Student: The target is a MoaD/ThiS family protein from a Chloroflexota bacterium.

Target sequence: MAIKIRVPGALRQLTRGAAIVEVDAGDVSAALDALNQKYPGFRERLYDDKGQLRQFINIYRNDEDIRFGSGLKTPLAENDDLSIVPAVAGGRTGTGR

Starting binder: PEEDRELLRELSRLILEVHFLDEELLTEEAKRRYRRRFRRIERRVMRRTTSEEILEMVRNASYIFFSLLAQ

Tutor: Every structure and outcome here is a computed prediction, plausible but unconfirmed by measurement.

Student: Were the binder to carry L8F, N60W and S67F in the first trial, how would it fare?

Tutor: Likely far worse than the start, which remains the current lead. Originally, binder L8 in helix 1 rests on target F68, while N60 and S67 in helix 3 hydrogen-bond to target D65 and touch target V88, respectively. The variant has no reliable placement. Three aromatic rings may crowd the interface, but none can be blamed individually.

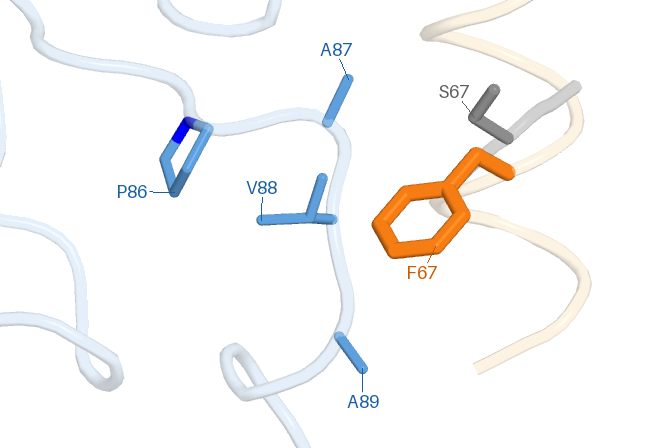
Binder edit S67F, with the old side chain gray, the new one orange and target P86, A87, V88 and A89 blue. Dashes in these pictures mark polar contacts in a single prediction; the text goes by what most predictions agree on, which may be fewer bonds.

Student: Does M57L hurt binding?

Tutor: Yes, it is predicted to hurt. In helix 3, leucine keeps methionine's contact with target F68 and adds target R67. However, binder H19 loses its hydrogen bond to the backbone of target I84, so the branched side chain may seat the binder differently.

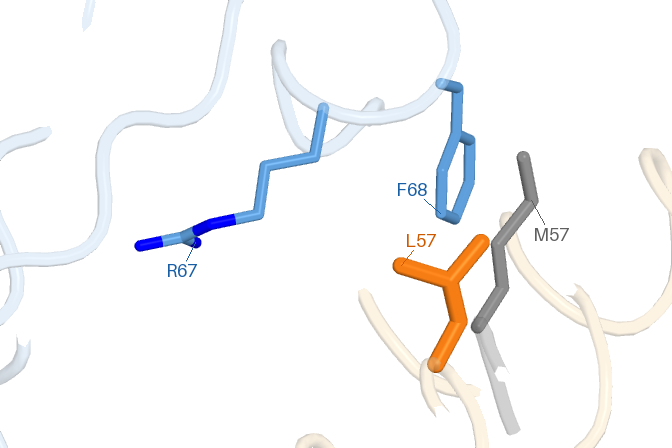
Binder edit M57L beside target R67 and F68.

Student: What about S12D, F20L and L21M together? Worth it?

Tutor: Probably not; predicted binding falls steeply. In helix 1, binder S12 touches target Y60 and hydrogen-bonds to the backbone of target D63, while binder F20 lies against target R6 and S83. The backbone of binder loop residue L21 bonds to target R92. The variant's position is uncertain, so I can only suspect that aspartate is repelled by the target's acidic D63, E64 and D65, or that the lost ring matters.

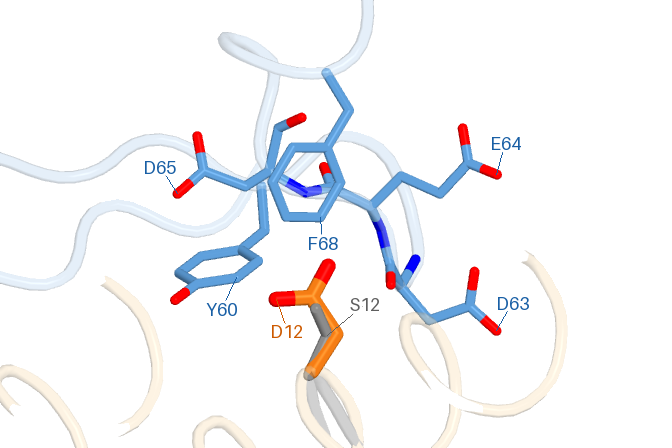
Binder edit S12D, laid onto the earlier design's pose, with target Y60, D63, E64, D65 and F68.

Student: Does the I15L variant hold the target more tightly?

Tutor: Seemingly not; its predicted grip stays similar, and I15 stays. This helix 1 position keeps target Y60 and adds target V85. Extra packing appears elsewhere too, perhaps offset by the loss of binder H19's hydrogen bond.

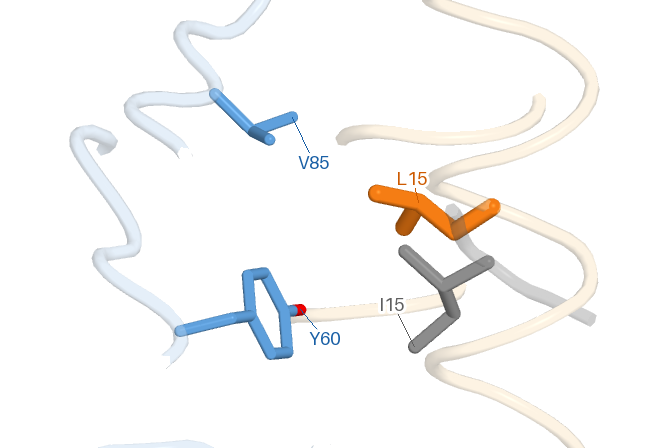
Binder edit I15L with target Y60 and V85.

Student: Would S67G bind better or worse than the current lead?

Tutor: Worse, by prediction. Serine sits against target V88, whereas glycine only grazes target V88 and G91. Removing the side chain probably costs packing, and glycine's flexibility may also weaken helix 3.

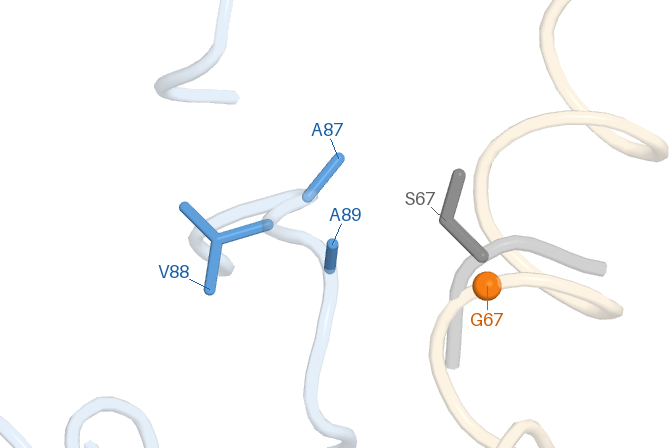
Binder edit S67G near target A87, V88 and A89.

Student: True or false: with L16Y, L21W and I64Y, the binder no longer binds as well.

Tutor: True, it is expected to bind far less well. In the current lead, L16 in helix 1 meets target Y60, L21's backbone bonds to target R92, and I64 in helix 3 meets target N58. No dependable arrangement emerges for the variant. As in the first trial, the combined aromatic bulk may not fit.

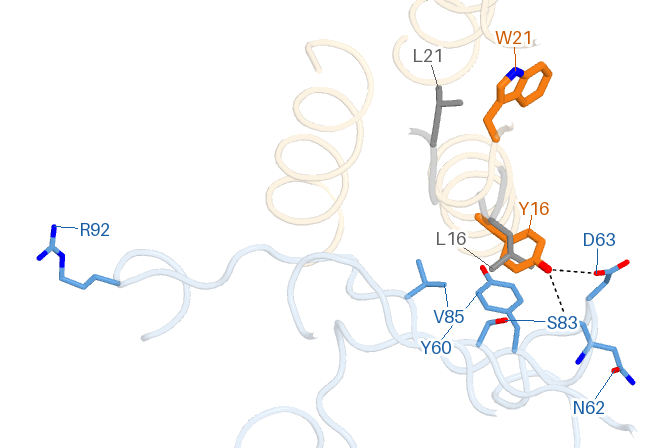
Binder edits L16Y and L21W with target Y60, N62, D63, S83, V85 and R92.

Student: Were the binder to carry I64H, how would it fare?

Tutor: Likely worse than the current lead. Histidine still touches target N58, now hydrogen-bonds to it, and reaches target A87. Yet binder H19 loses its bond to target I84. Making room for the ring may cost more than the new contacts return.

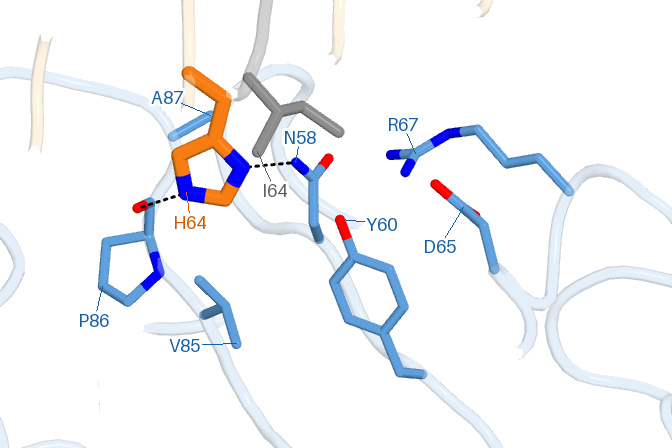
Binder edit I64H among target residues including N58, Y60 and A87.

Student: Does E23T hurt binding?

Tutor: Yes, modelled binding weakens. This loop glutamate only brushes target R92 and T93, and threonine makes no lasting contact. The binder shifts, bringing its R5 onto target F68 and its M57 onto target D65 and R67. Losing a loose attraction to R92 might contribute, but the contacts give no clear explanation.

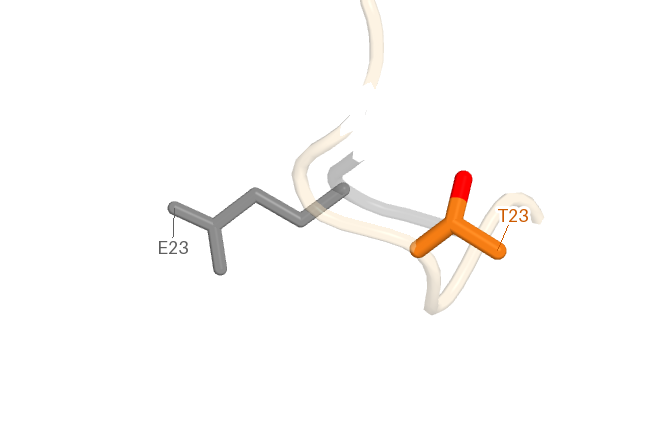
Binder edit E23T, with the old binder laid onto the new pose and no target residue near enough to draw.

Student: How about S12N, M57L and I64T? Worth it?

Tutor: Probably, yes. A gain in binding is predicted, and this becomes the current lead. Binder N12 preserves serine's contacts with target Y60 and the D63 backbone, and binder L57 stays on target F68. Binder T64 trades packing against target N58 for a hydrogen bond, and touches target A87.

Histidine also makes that bond yet fares worse, so threonine's smaller size may matter. Still, no single edit can take the credit, and M57L alone is unfavorable.

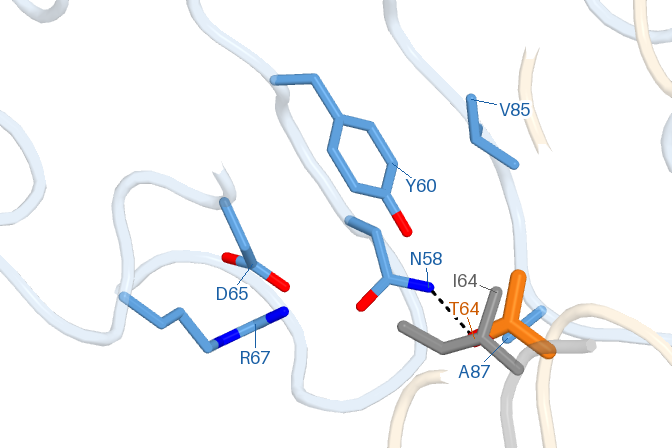
Binder edit I64T among target residues including N58, Y60 and A87.

Student: Does adding E53Q make it hold on more tightly?

Tutor: Seemingly yes; predicted binding improves, and the edit joins the current lead. In helix 3, glutamate hardly reaches target F68, while glutamine lies against it and hydrogen-bonds to its backbone. An amide can donate a hydrogen bond where a carboxylate cannot, and shedding negative charge may suit the target's acidic stretch nearby. Binder R13, L57 and S67 also gain packing.

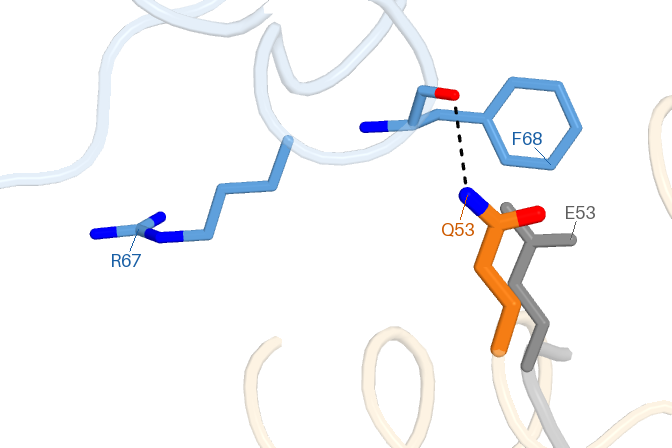
Binder edit E53Q with target R67 and F68.

Student: Would a variant with R5M, N60K and L68R bind better or worse?

Tutor: Neither; the prediction is about the same, so none is kept. In helix 1, M5 retains target F68 but gives up arginine's salt bridge to target E64. Binder K60 keeps a hydrogen bond to target N58 and gains a salt bridge to target D65, though close to the target's positive R67. In helix 3, R68 loses leucine's faint touch on target P86. Binder F20 packs more broadly while Q53 loses its hydrogen bond, so gains and losses may cancel.

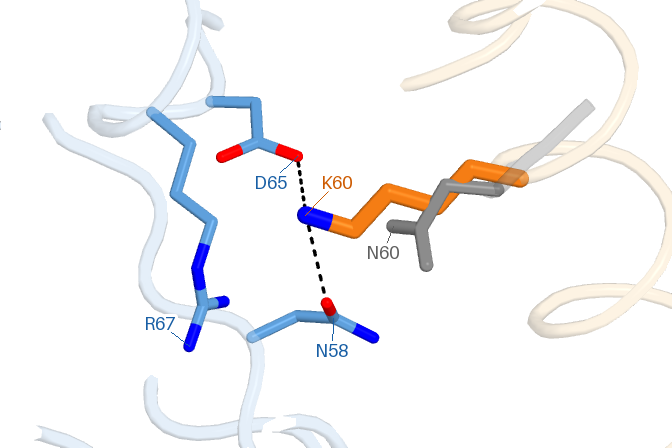
Binder edit N60K with target N58, D65 and R67.

Student: True or false: with I15M, E23Q and L68N, it no longer binds as well as the current lead.

Tutor: True, predicted binding is far weaker. Methionine settles on target Y60, which isoleucine only skims in this lead, and neither Q23 nor N68 engages the target steadily. Binder Q53 loses its hydrogen bond to target F68, and binder N60 and T64 lose theirs to target N58. That suggests a disturbed helix 3, though the responsible edit is unclear.

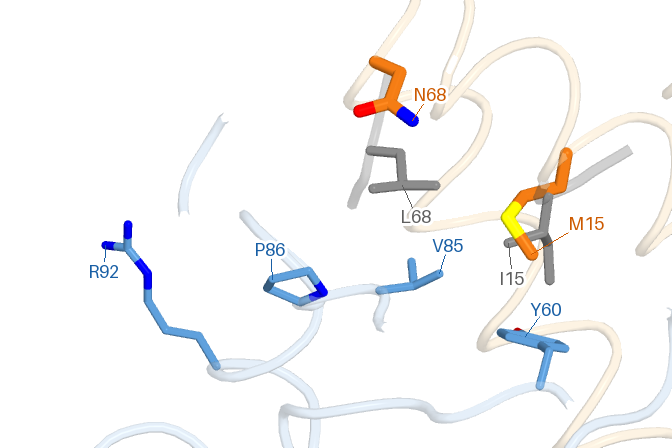
Binder edits I15M and L68N with target Y60, V85, P86 and R92.

Student: Were the current lead to carry I15L, how would it fare?

Tutor: Likely worse. Leucine turns glancing contacts with target Y60 and V85 into fuller packing, so the contacts don't explain the drop. The same edit is neutral in the starting binder, which shows that an outcome can depend on the surrounding sequence.

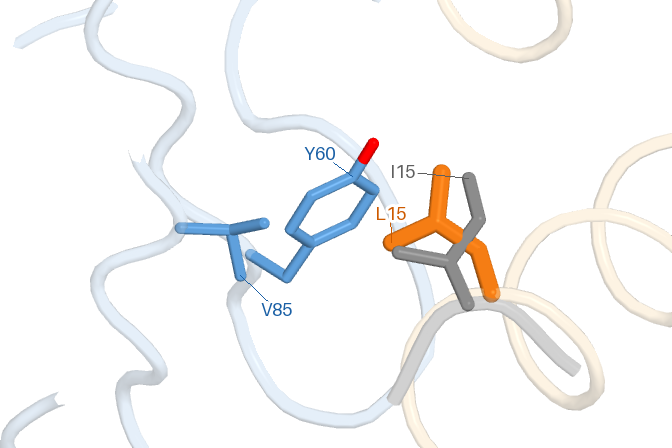
Binder edit I15L beside target Y60 and V85.

Student: Does P1D hurt binding?

Tutor: No, computed binding is essentially unchanged, and P1 stays. Neither proline nor aspartate has a stable target contact from the binder's N-terminal loop, which probably explains the indifference.

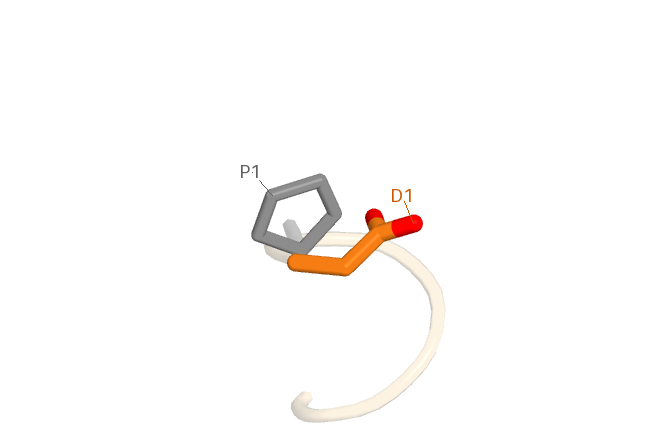
Binder edit P1D, with no target residue close enough to show.

Student: Consider R9K, L26W and S67L. Worth it?

Tutor: Probably not; a large fall in binding is predicted. In helix 1, R9 lies against target D63 and E64 and forms a salt bridge with the latter, while the shorter lysine scarcely reaches either. Binder loop residue W26 gains contact with target R92, and binder position 67 moves from target V88 to A89. Binder Q53 also loses its hydrogen bond. The missing salt bridge is a plausible cause, but this trial doesn't isolate it.

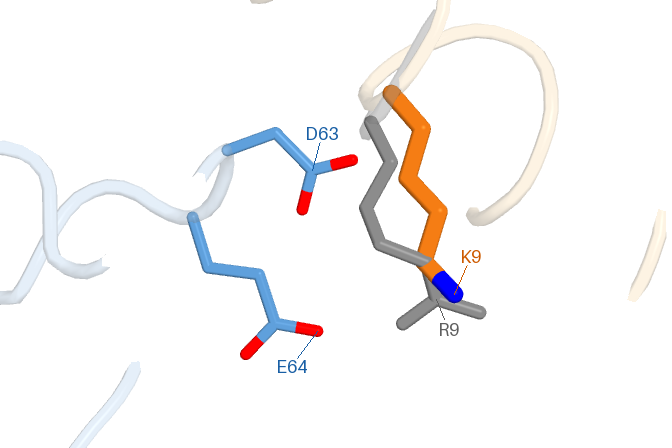
Binder edit R9K with target D63 and E64.

Student: Does the L68K variant hold the target more tightly?

Tutor: Seemingly yes; its modelled grip tightens, making it the current lead. Leucine only grazes target P86, and lysine has no steady partner. Elsewhere, binder F20 gains target V7, P8 and V85, while binder H19 leaves P8. The benefit may be indirect, although the earlier variant containing L68R shows the same F20 contacts without a net gain.

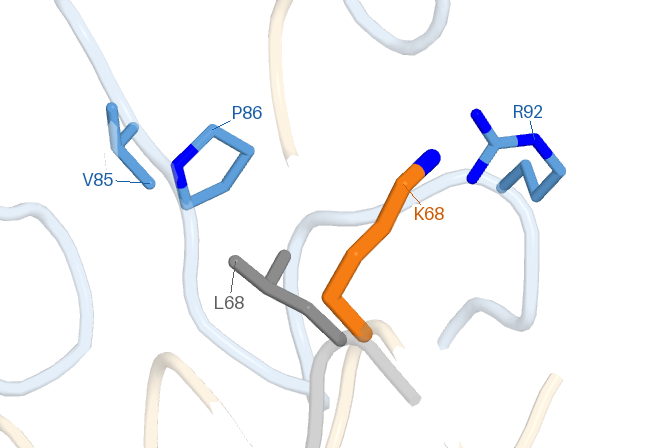
Binder edit L68K with target V85, P86 and R92.

Student: Would I15A bind better or worse?

Tutor: Far worse, by prediction. In this lead, I15 rests on target Y60, and alanine falls short of it. Binder N60 also loses its bond to target N58, and binder Y63 comes off target A87 and V88. Isoleucine's bulk may help position both contacting helices.

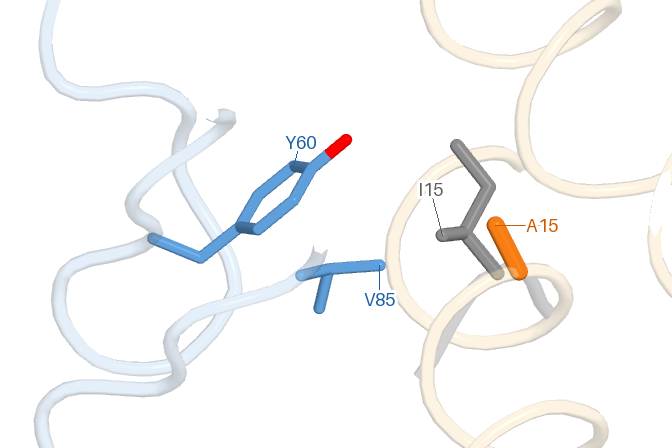
Binder edit I15A with target Y60 and V85.

Student: True or false: with L25R, the binder no longer binds as well.

Tutor: False; it is predicted to bind about as well, and the current lead stands. Neither side chain at this loop position holds a target contact. Binder Y63 loses target V88, apparently at little cost.

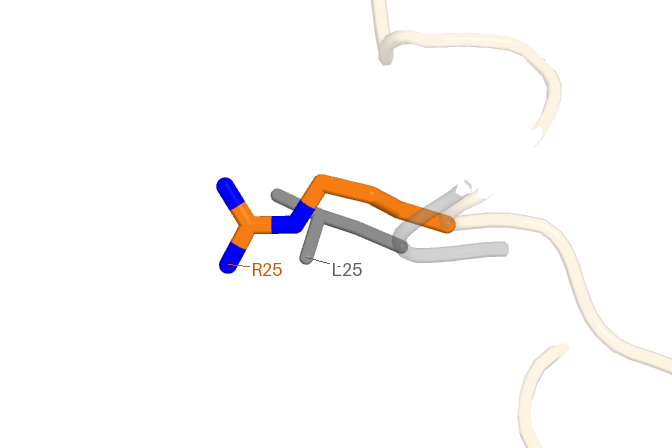
Binder edit L25R, with no target residue within drawing range.

Student: Which design is best overall?

Tutor: The one carrying S12N, E53Q, M57L, I64T and L68K. It is predicted to bind far better than the start, with a confidently modelled interface.

Final sequence: PEEDRELLRELNRLILEVHFLDEELLTEEAKRRYRRRFRRIERRVMRRTTSEQILELVRNASYTFFSKLAQ

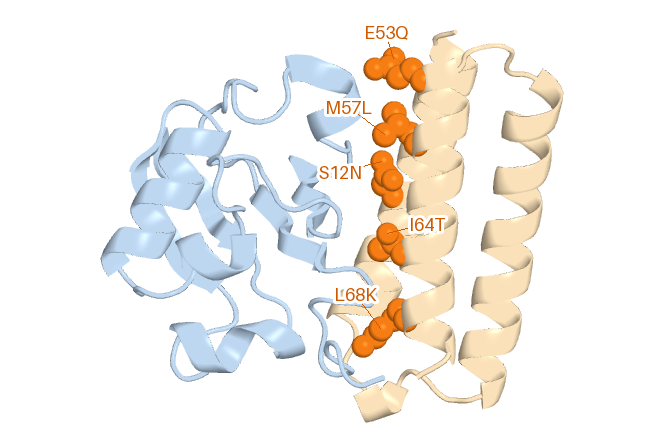
The final complex, with the target pale blue, the binder pale orange and side chains that differ from the start as orange spheres.

Student: What does this target want from a binder?

Tutor: The predictions favor hydrophobic packing bordered by well-placed polar groups. From helix 1, binder I15 and L16 cover target Y60, binder L8 meets target F68, and binder H19 and F20 meet target V85, with F20's ring also spanning target R6 to P8 and S83. Position 15 appears to want isoleucine, as no replacement improves on it. Binder R5, R9 and R13 supply positive charge for target D63 and E64, while the neutral binder N12 bonds to the D63 backbone.

In helix 3, they favor binder Q53 and L57 against target F68, compact polar binder N60 and T64 bonding to target N58, and binder Y63 on target A87 and V88. Lysine is preferred to leucine at binder position 68, even without a steady contact.

They argue against trimming binder I15 or S67, placing histidine at 64, or swapping E23 for threonine. Less certainly, since these come in groups, they also disfavor aspartate at 12, lysine at 9 and several new aromatic rings at once.